# Designing a minibinder for a peptidyl-prolyl isomerase

The target was a peptidyl-prolyl cis-trans isomerase from a Planctomycetota bacterium.

Target sequence: MVKAKLGDRVQVQYLGLRADGRAMRASSGRRVLEFIAGGKDVIPGISLGVVGMAEGEQKRLTLQPEDAYGAVRPRMIKKIPRERFPKAMDLRVGKRLVATATSGRRRPLRVVELQPDMVVVDANHPLAGQILEVEIQLVSLNSAAPANQET

Starting binder: QPPSPAEEIFRLYDRLTASLEDIESGDVRFAPYNAKEMREQRRRLRRALGLPDQLLDDPDEEEEEQ

A model of the two together, with the target as the first chain:
């Protein structure tokens, strides 16, 4: 029985996600992730979590922020004057917004506090600071060359 | 001290999104979040920068209902 090891190319089915106890949905549904086990193409908890899985195996992972999208970075929480927001915009705590720069680059924001003349927004990655519970299935693996093969 | 894998993903995320300087200086427009538009923008930027489609794909994002 062949098991995934560091350096293998793997295809992983994403079966489910909970973030801080809330069930969430993948936007595309049946997403297959292809990456190198131990590589940097996906969050580290998934990248390393496939090591030791056999093809067809399902696994539930509990990922601390350092193995997912990192801790909340306090410097990414900013106070913005209310007049900078469109008057028609519904500003409520928890509301998700997007900021679009003149370059066309965009950043998701979340309202975390409303003050008399300021809106406090969080510019962290949406899942920063959250514990993730992920269910994955190893669909396939292609082994890297053995370490001693050349010598 | 080398950055952790999560820090590397964050640095790339920061390069692909509007900067905090832009947000603070007033050089941005604010609009309601739209998950479809954000996913399409990320795909375009990854393609333009030669990055894997999966690097910043966030399977955890939900669509806004509004």

Nothing here was measured at the bench; every structure and every effect on binding was computed.

## The tail and the strand

The first step made D57Y, E61D and E62R in the binder's tail, and the predicted consequence was preserved binding. Y57 settled against target Y14, L17 and M24, and D61 hydrogen-bonded to target S27, but R62 let go of target M24. The starting binder remained the parent sequence.

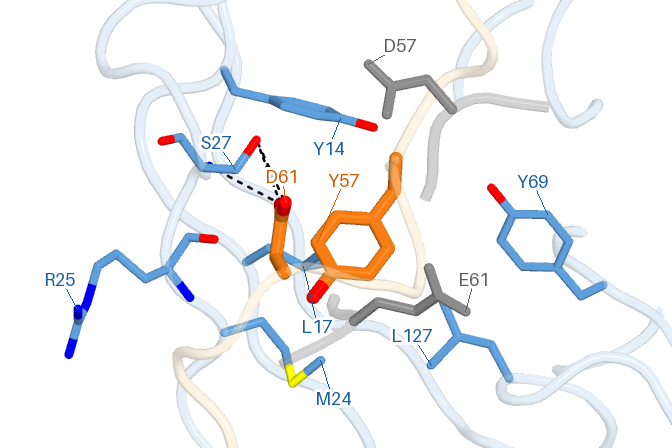
D57Y and E61D near target Y14, M24 and S27, with old side chains overlaid in gray, new ones in orange and target residues in blue. The close-ups each come from a single predicted structure, whose polar contacts are dashed; the text goes by what most predictions agree on, which may be fewer bonds.

Incorporating V28S, F30S and Q54E was predicted to cut affinity drastically, and the complex could not be modelled reliably. V28 had covered target A99, T100 and A101, F30 had nestled among target I80, F85 and L109, and Q54 had bonded to the backbone of target E34. Small, polar serines probably served those greasy surfaces poorly.

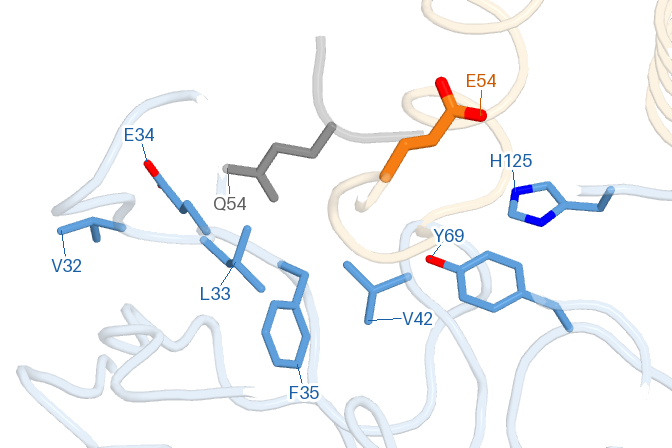
Q54E near target E34 and F35, laid onto the parent's pose.

I'd call the next pair, I23E and F30M, a predicted loser. M30 kept most of the ring's hydrophobic neighbors but lost target R84, while E23 gave up target A99 and a backbone hydrogen bond to R84. Either change could have loosened this patch.

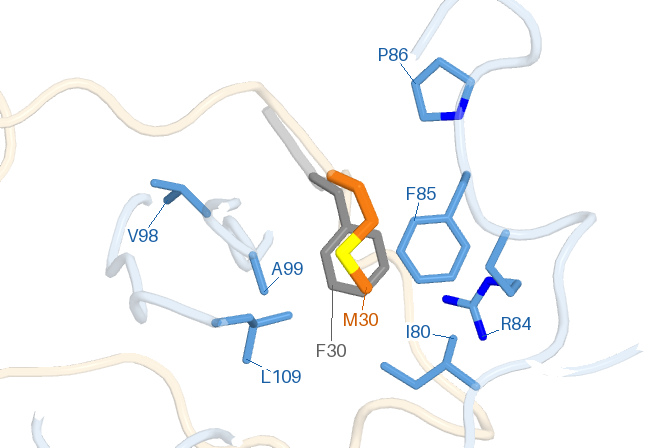
F30M among target I80, F85 and L109.

## Helix 2 and the strand

With R15E, L20I and E24D, the binder was expected to associate as readily as the parent sequence. Position 15 bonded to target R105 through its backbone, which survived the charge reversal. I20 still touched target M76 and K78, and D24 kept the salt bridge to K78. The parent stayed.

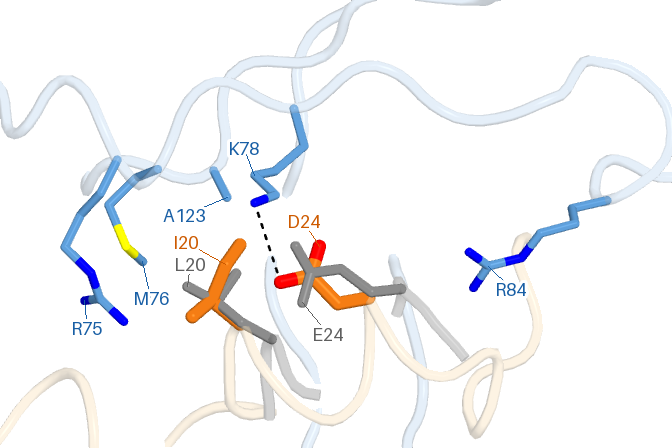
L20I and E24D beside target M76 and K78.

T17G and A31Q likewise left predicted binding intact and were set aside. Glycine gave up threonine's packing and hydrogen bond at target R107. Q31 kept the backbone pairing with target V98 and added a bond to target T100, perhaps compensating.

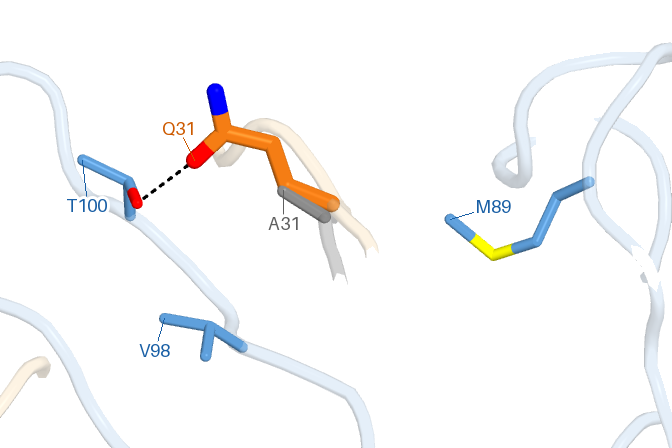
A31Q beside target V98 and T100.

## Along the tail and its neighboring loops

Incorporating D57M and D58E was not expected to alter affinity, so the parent stood. Where aspartate had only grazed target Y69, M57 reached hydrophobic target residues Y14, L33, I43 and I46. Meanwhile binder F10 lost target Y69 and G70, as it had with Y57, suggesting a trade.

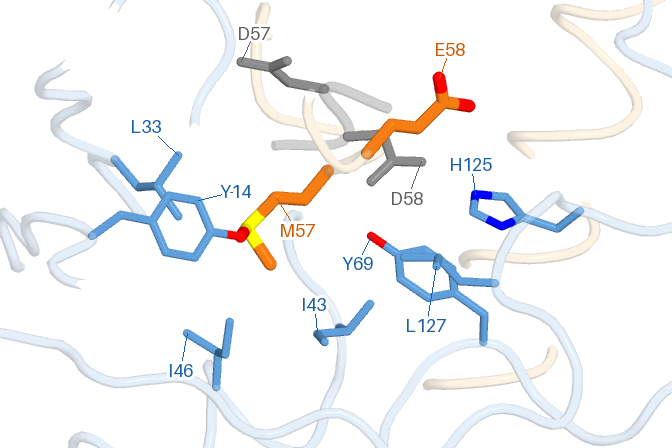
D57M and D58E near target Y14, I43 and Y69.

I'd call D22E, E24A and A31G neutral in the prediction, and they were not kept. E22 eased away from target A101, and A24 dropped the salt bridge to target K78, which was apparently dispensable. G31 still paired with target V98, a bond that needed no side chain.

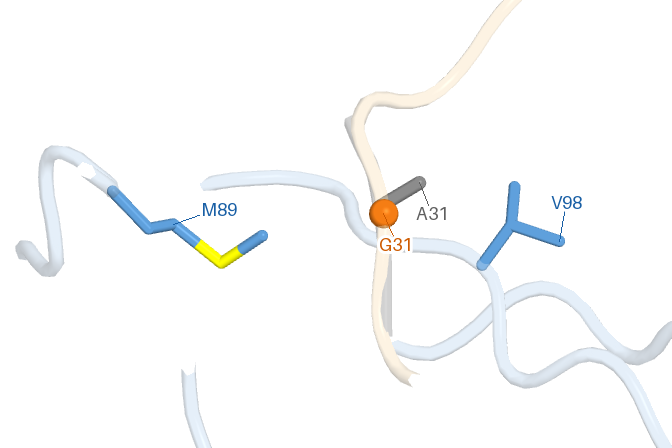
A31G beside target M89 and V98.

The variant with A18R and L55I was predicted to associate far less readily, and no trustworthy complex emerged. A18 had sat close against target R106 and R107, bonding through its backbone, while L55 had held no lasting contact. I suspect a bulky positive side chain clashed with those arginines, though this step could not prove it.

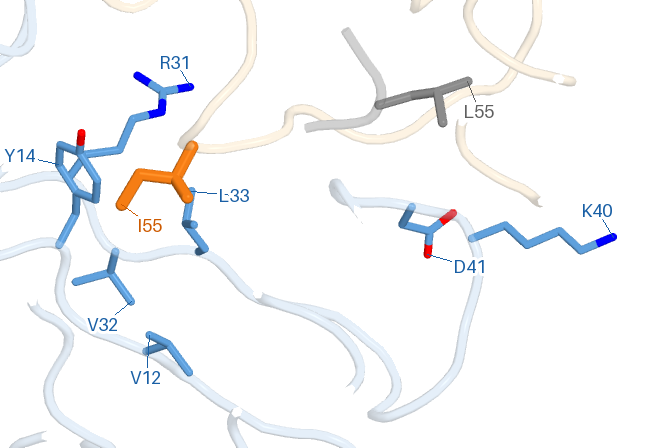
L55I near target R31 and L33, laid onto the parent's pose.

For D57E, D58N and D60E, the computed consequence was unchanged binding and an unchanged parent. All three aspartates had merely brushed the target. E57 found the backbone of target S27 and E60 touched target P126, without evident benefit.

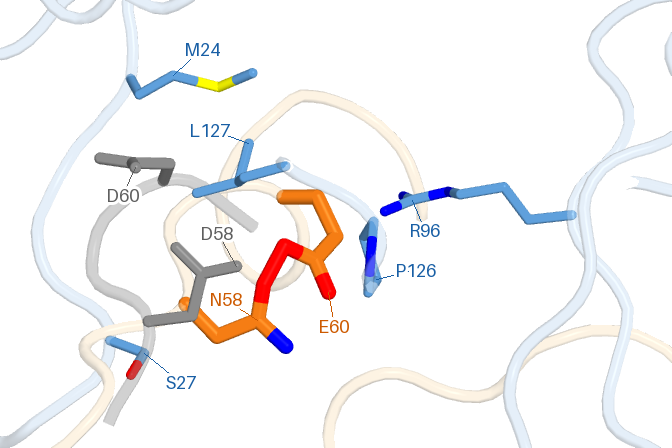
D60E and D58N near target S27 and P126, with the old binder overlaid.

Incorporating E24S and P59V left modelled affinity where it was, so neither was retained. Serine gave up target K78, while valine, unlike proline, lay against target Y14, L17, Y69 and L127. Once more, binder F10 lost Y69 as the tail gained it.

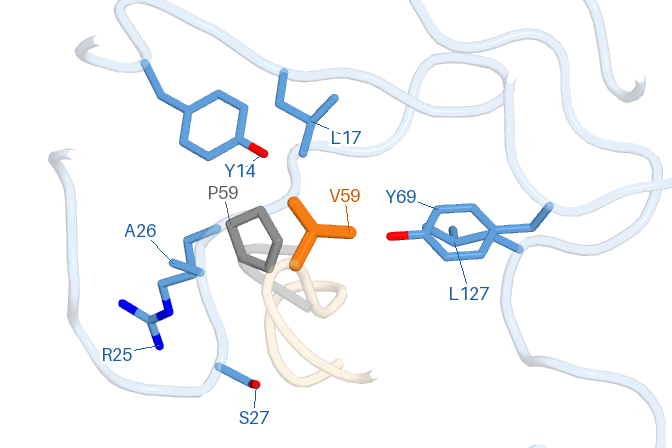
P59V among target Y14, L17, Y69 and L127.

## Helix 1

I'd call F10W, Y13F and E62D a predicted draw, leaving the parent in place. The larger W10 exchanged target Y69 and G70 for M76, N124 and H125. F13 kept target P108 and H125, so its hydroxyl seemed unnecessary, and D62 slipped off target M24.

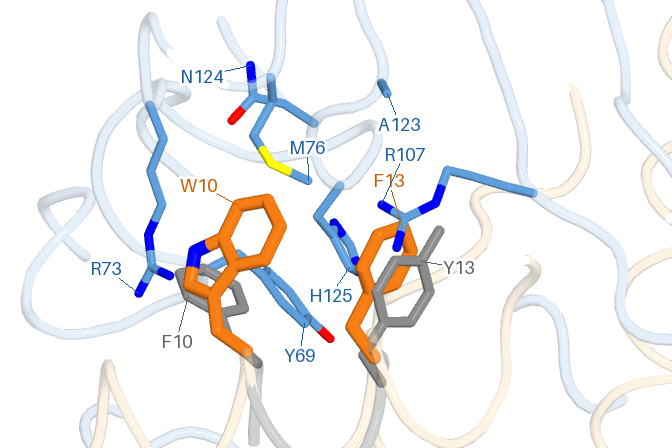
F10W and Y13F near target R73, M76 and H125.

With F10Q and A31G, the binder was predicted to associate more readily, and it became the parent sequence. Glutamine still leaned on target R73 but now hydrogen-bonded to the backbone of target Y69 and A71. An amide can satisfy exposed backbone groups as a phenyl ring cannot. G31 kept its pairing with target V98, so F10Q seemed the likelier contributor, although it was never tried alone.

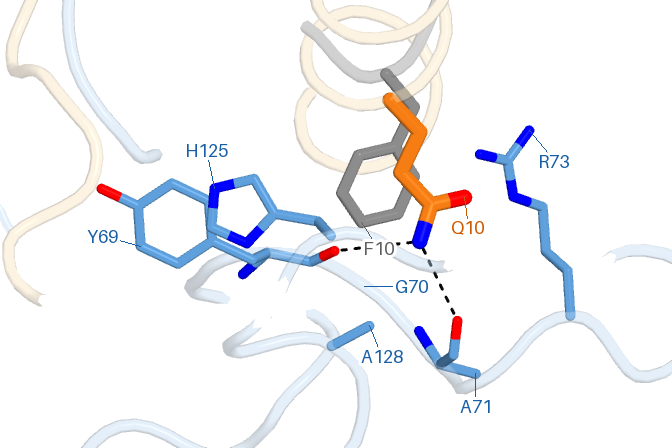
F10Q beside target Y69, A71 and R73.

The predicted consequence of D14P and I23L was severely weakened binding. P14 lost the salt bridges to target R73 and R107, and proline also tends to disrupt a helix. L23 moved from target R107 to I80 and L109, a reasonable home for leucine, so my suspicion fell on the proline.

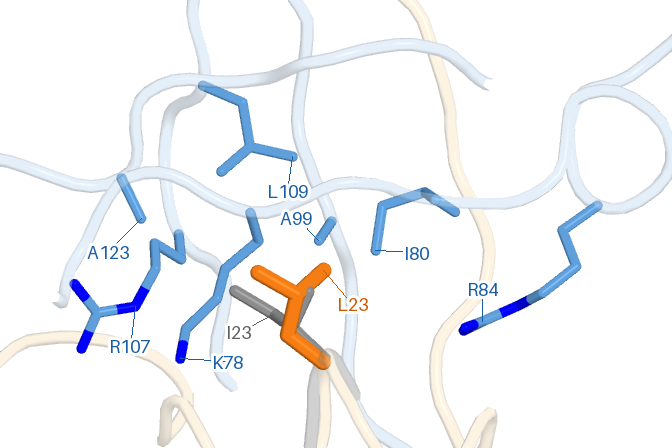
I23L among target I80, R107 and L109.

## The loops and helix 3

Incorporating D22E, D27A and L55P was predicted to boost affinity, and all three joined the parent sequence. E22 and A27 only skimmed the region around target A101. L55 had hardly reached target D41, whereas P55 lay on target L33 and paired its backbone with target S27. Binder D57 also bonded to target H125, so proline's rigidity may have helped seat the tail.

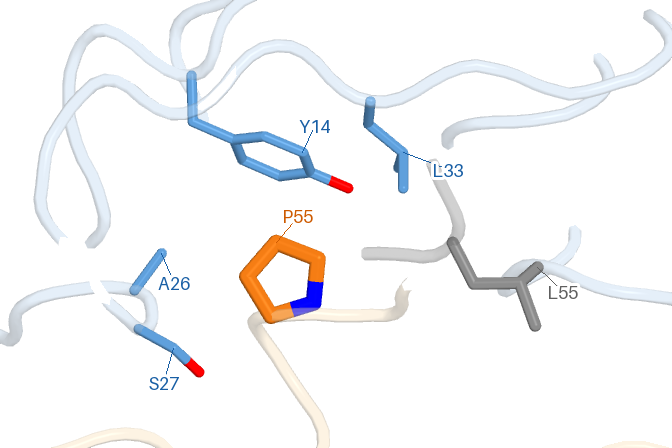
L55P near target S27 and L33, with the old binder overlaid.

I'd call Y13H, A18G and Y33E a heavy predicted loser. H13 still touched target H125, and G18 kept its backbone bonds but no longer packed against target R106. E33 formed a salt bridge with target R96 while losing tyrosine's contact with L97 and P108. The new charge pair apparently could not repay the lost packing.

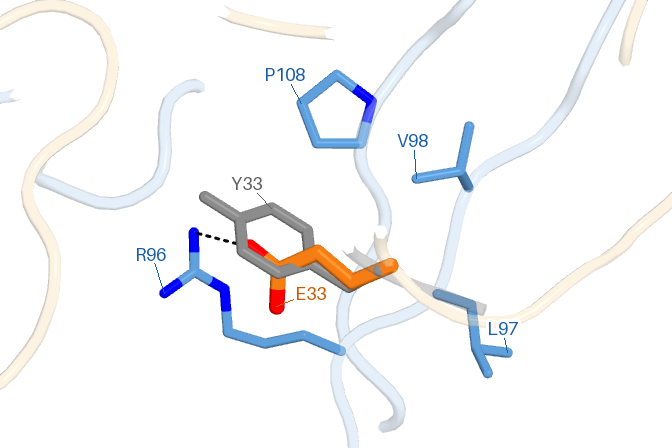
Y33E beside target R96, L97, V98 and P108.

The E22K, M38K and E62Q variant was expected to associate less readily than its parent. K22 stayed peripheral, and Q62 shifted from target A23 to M24. M38 had rested on target V98, R106 and P108, and lysine abandoned them all, plausibly because its charge suited neither a hydrophobic patch nor a neighboring arginine.

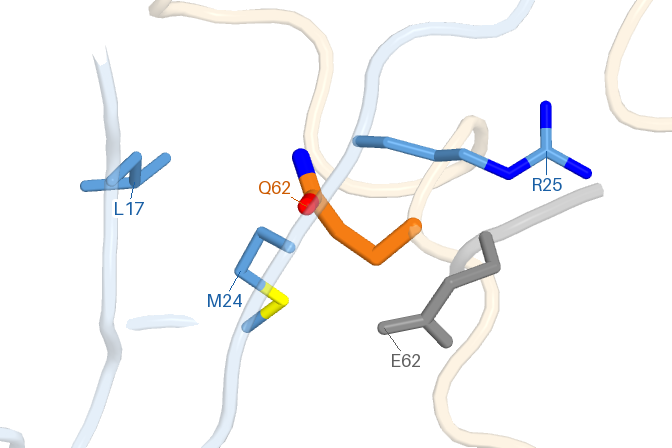
E62Q near target M24 and R25, with the old binder overlaid.

For L20P, A27E and R29I, the modelled consequence was weaker binding. P20 kept target M76 but lost K78, and may have strained helix 2. E27 remained at the margin, while I29 held the backbone bond to target T100 but lost the side-chain packing there.

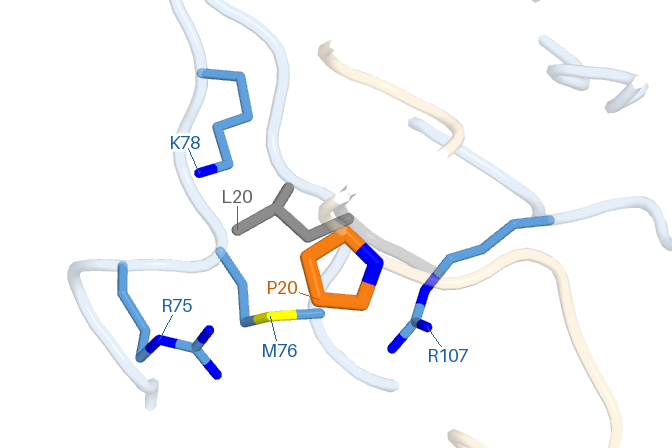
L20P near target M76 and K78.

## The charged contacts

Incorporating D14Q, E24K and D53V was predicted to reduce affinity. Q14 replaced salt bridges to target R73 and R107 with a hydrogen bond to R107, K24 withdrew from target K78, and V53 lost the bridge to target R31. Each edit removed an acid facing a positive residue, so the cost could have been shared.

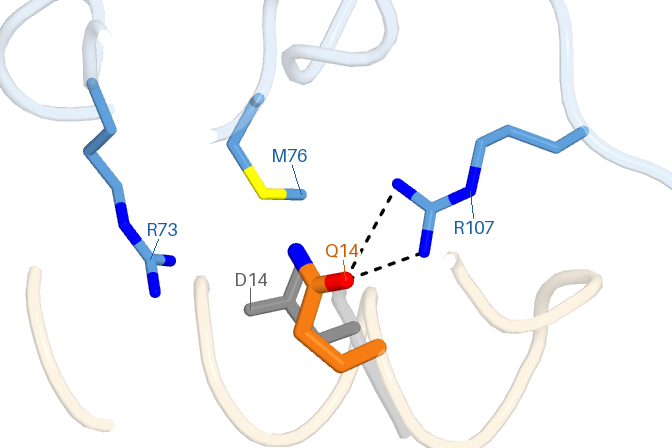
D14Q between target R73 and R107.

I'd call D53N and E65Q a predicted loser too. Position 65 stayed clear of the target before and after. Asparagine, similar in shape to aspartate but uncharged, lost the salt bridge to target R31, which pointed to the charge at position 53.

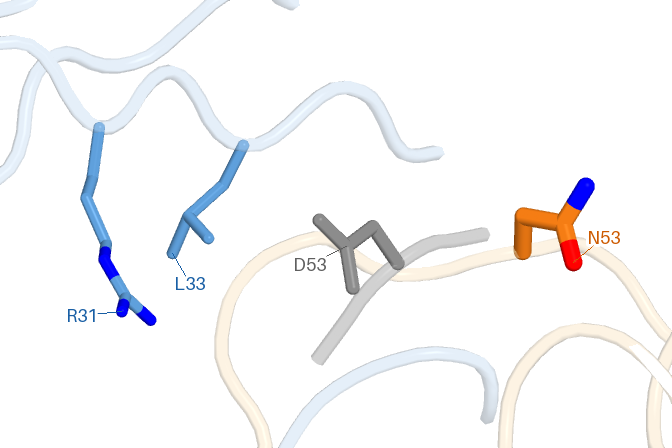
D53N near target R31 and L33.

## The interface as a whole

The best design carried F10Q, D22E, D27A, A31G and L55P, and its predicted binding was far better than the starting binder's.

Final binder: QPPSPAEEIQRLYDRLTASLEEIESGAVRFGPYNAKEMREQRRRLRRALGLPDQPLDDPDEEEEEQ

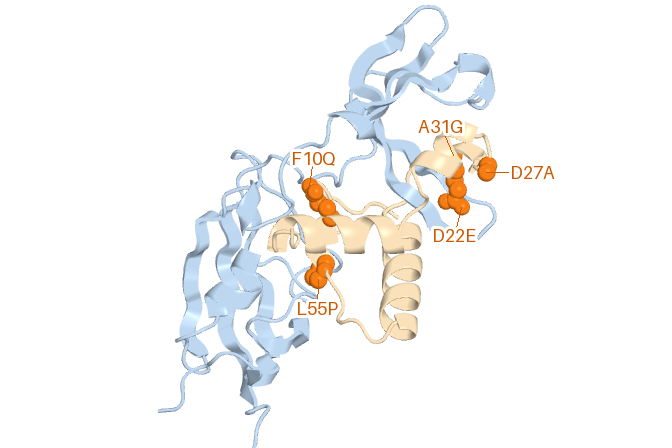
The final complex, with the target pale blue, the binder pale orange and the changed side chains as orange spheres.

The predictions favored a hydrophobic center: binder V28 and F30 over target A99, I80, F85 and L109, with binder Y33 and M38 around target V98 and P108. Binder positions 29 and 31 supplied backbone pairing, and small A18 fitted against target R106.

Around that center, they favored acids at binder 14 and 53 facing target arginines, glutamine at 10 beside the target's Y69 loop, and proline at 55 near target S27. Binder positions 15, 24 and 57 to 62 tolerated variety, though extra hydrophobic contacts at 57 or 59 brought no predicted gain.

Since edits always came in groups, the warnings remained inferences. The predictions argued against polar or charged replacements in the hydrophobic center, arginine at 18, proline at helical positions 14 and 20, and removal of the charge at 14 or 53.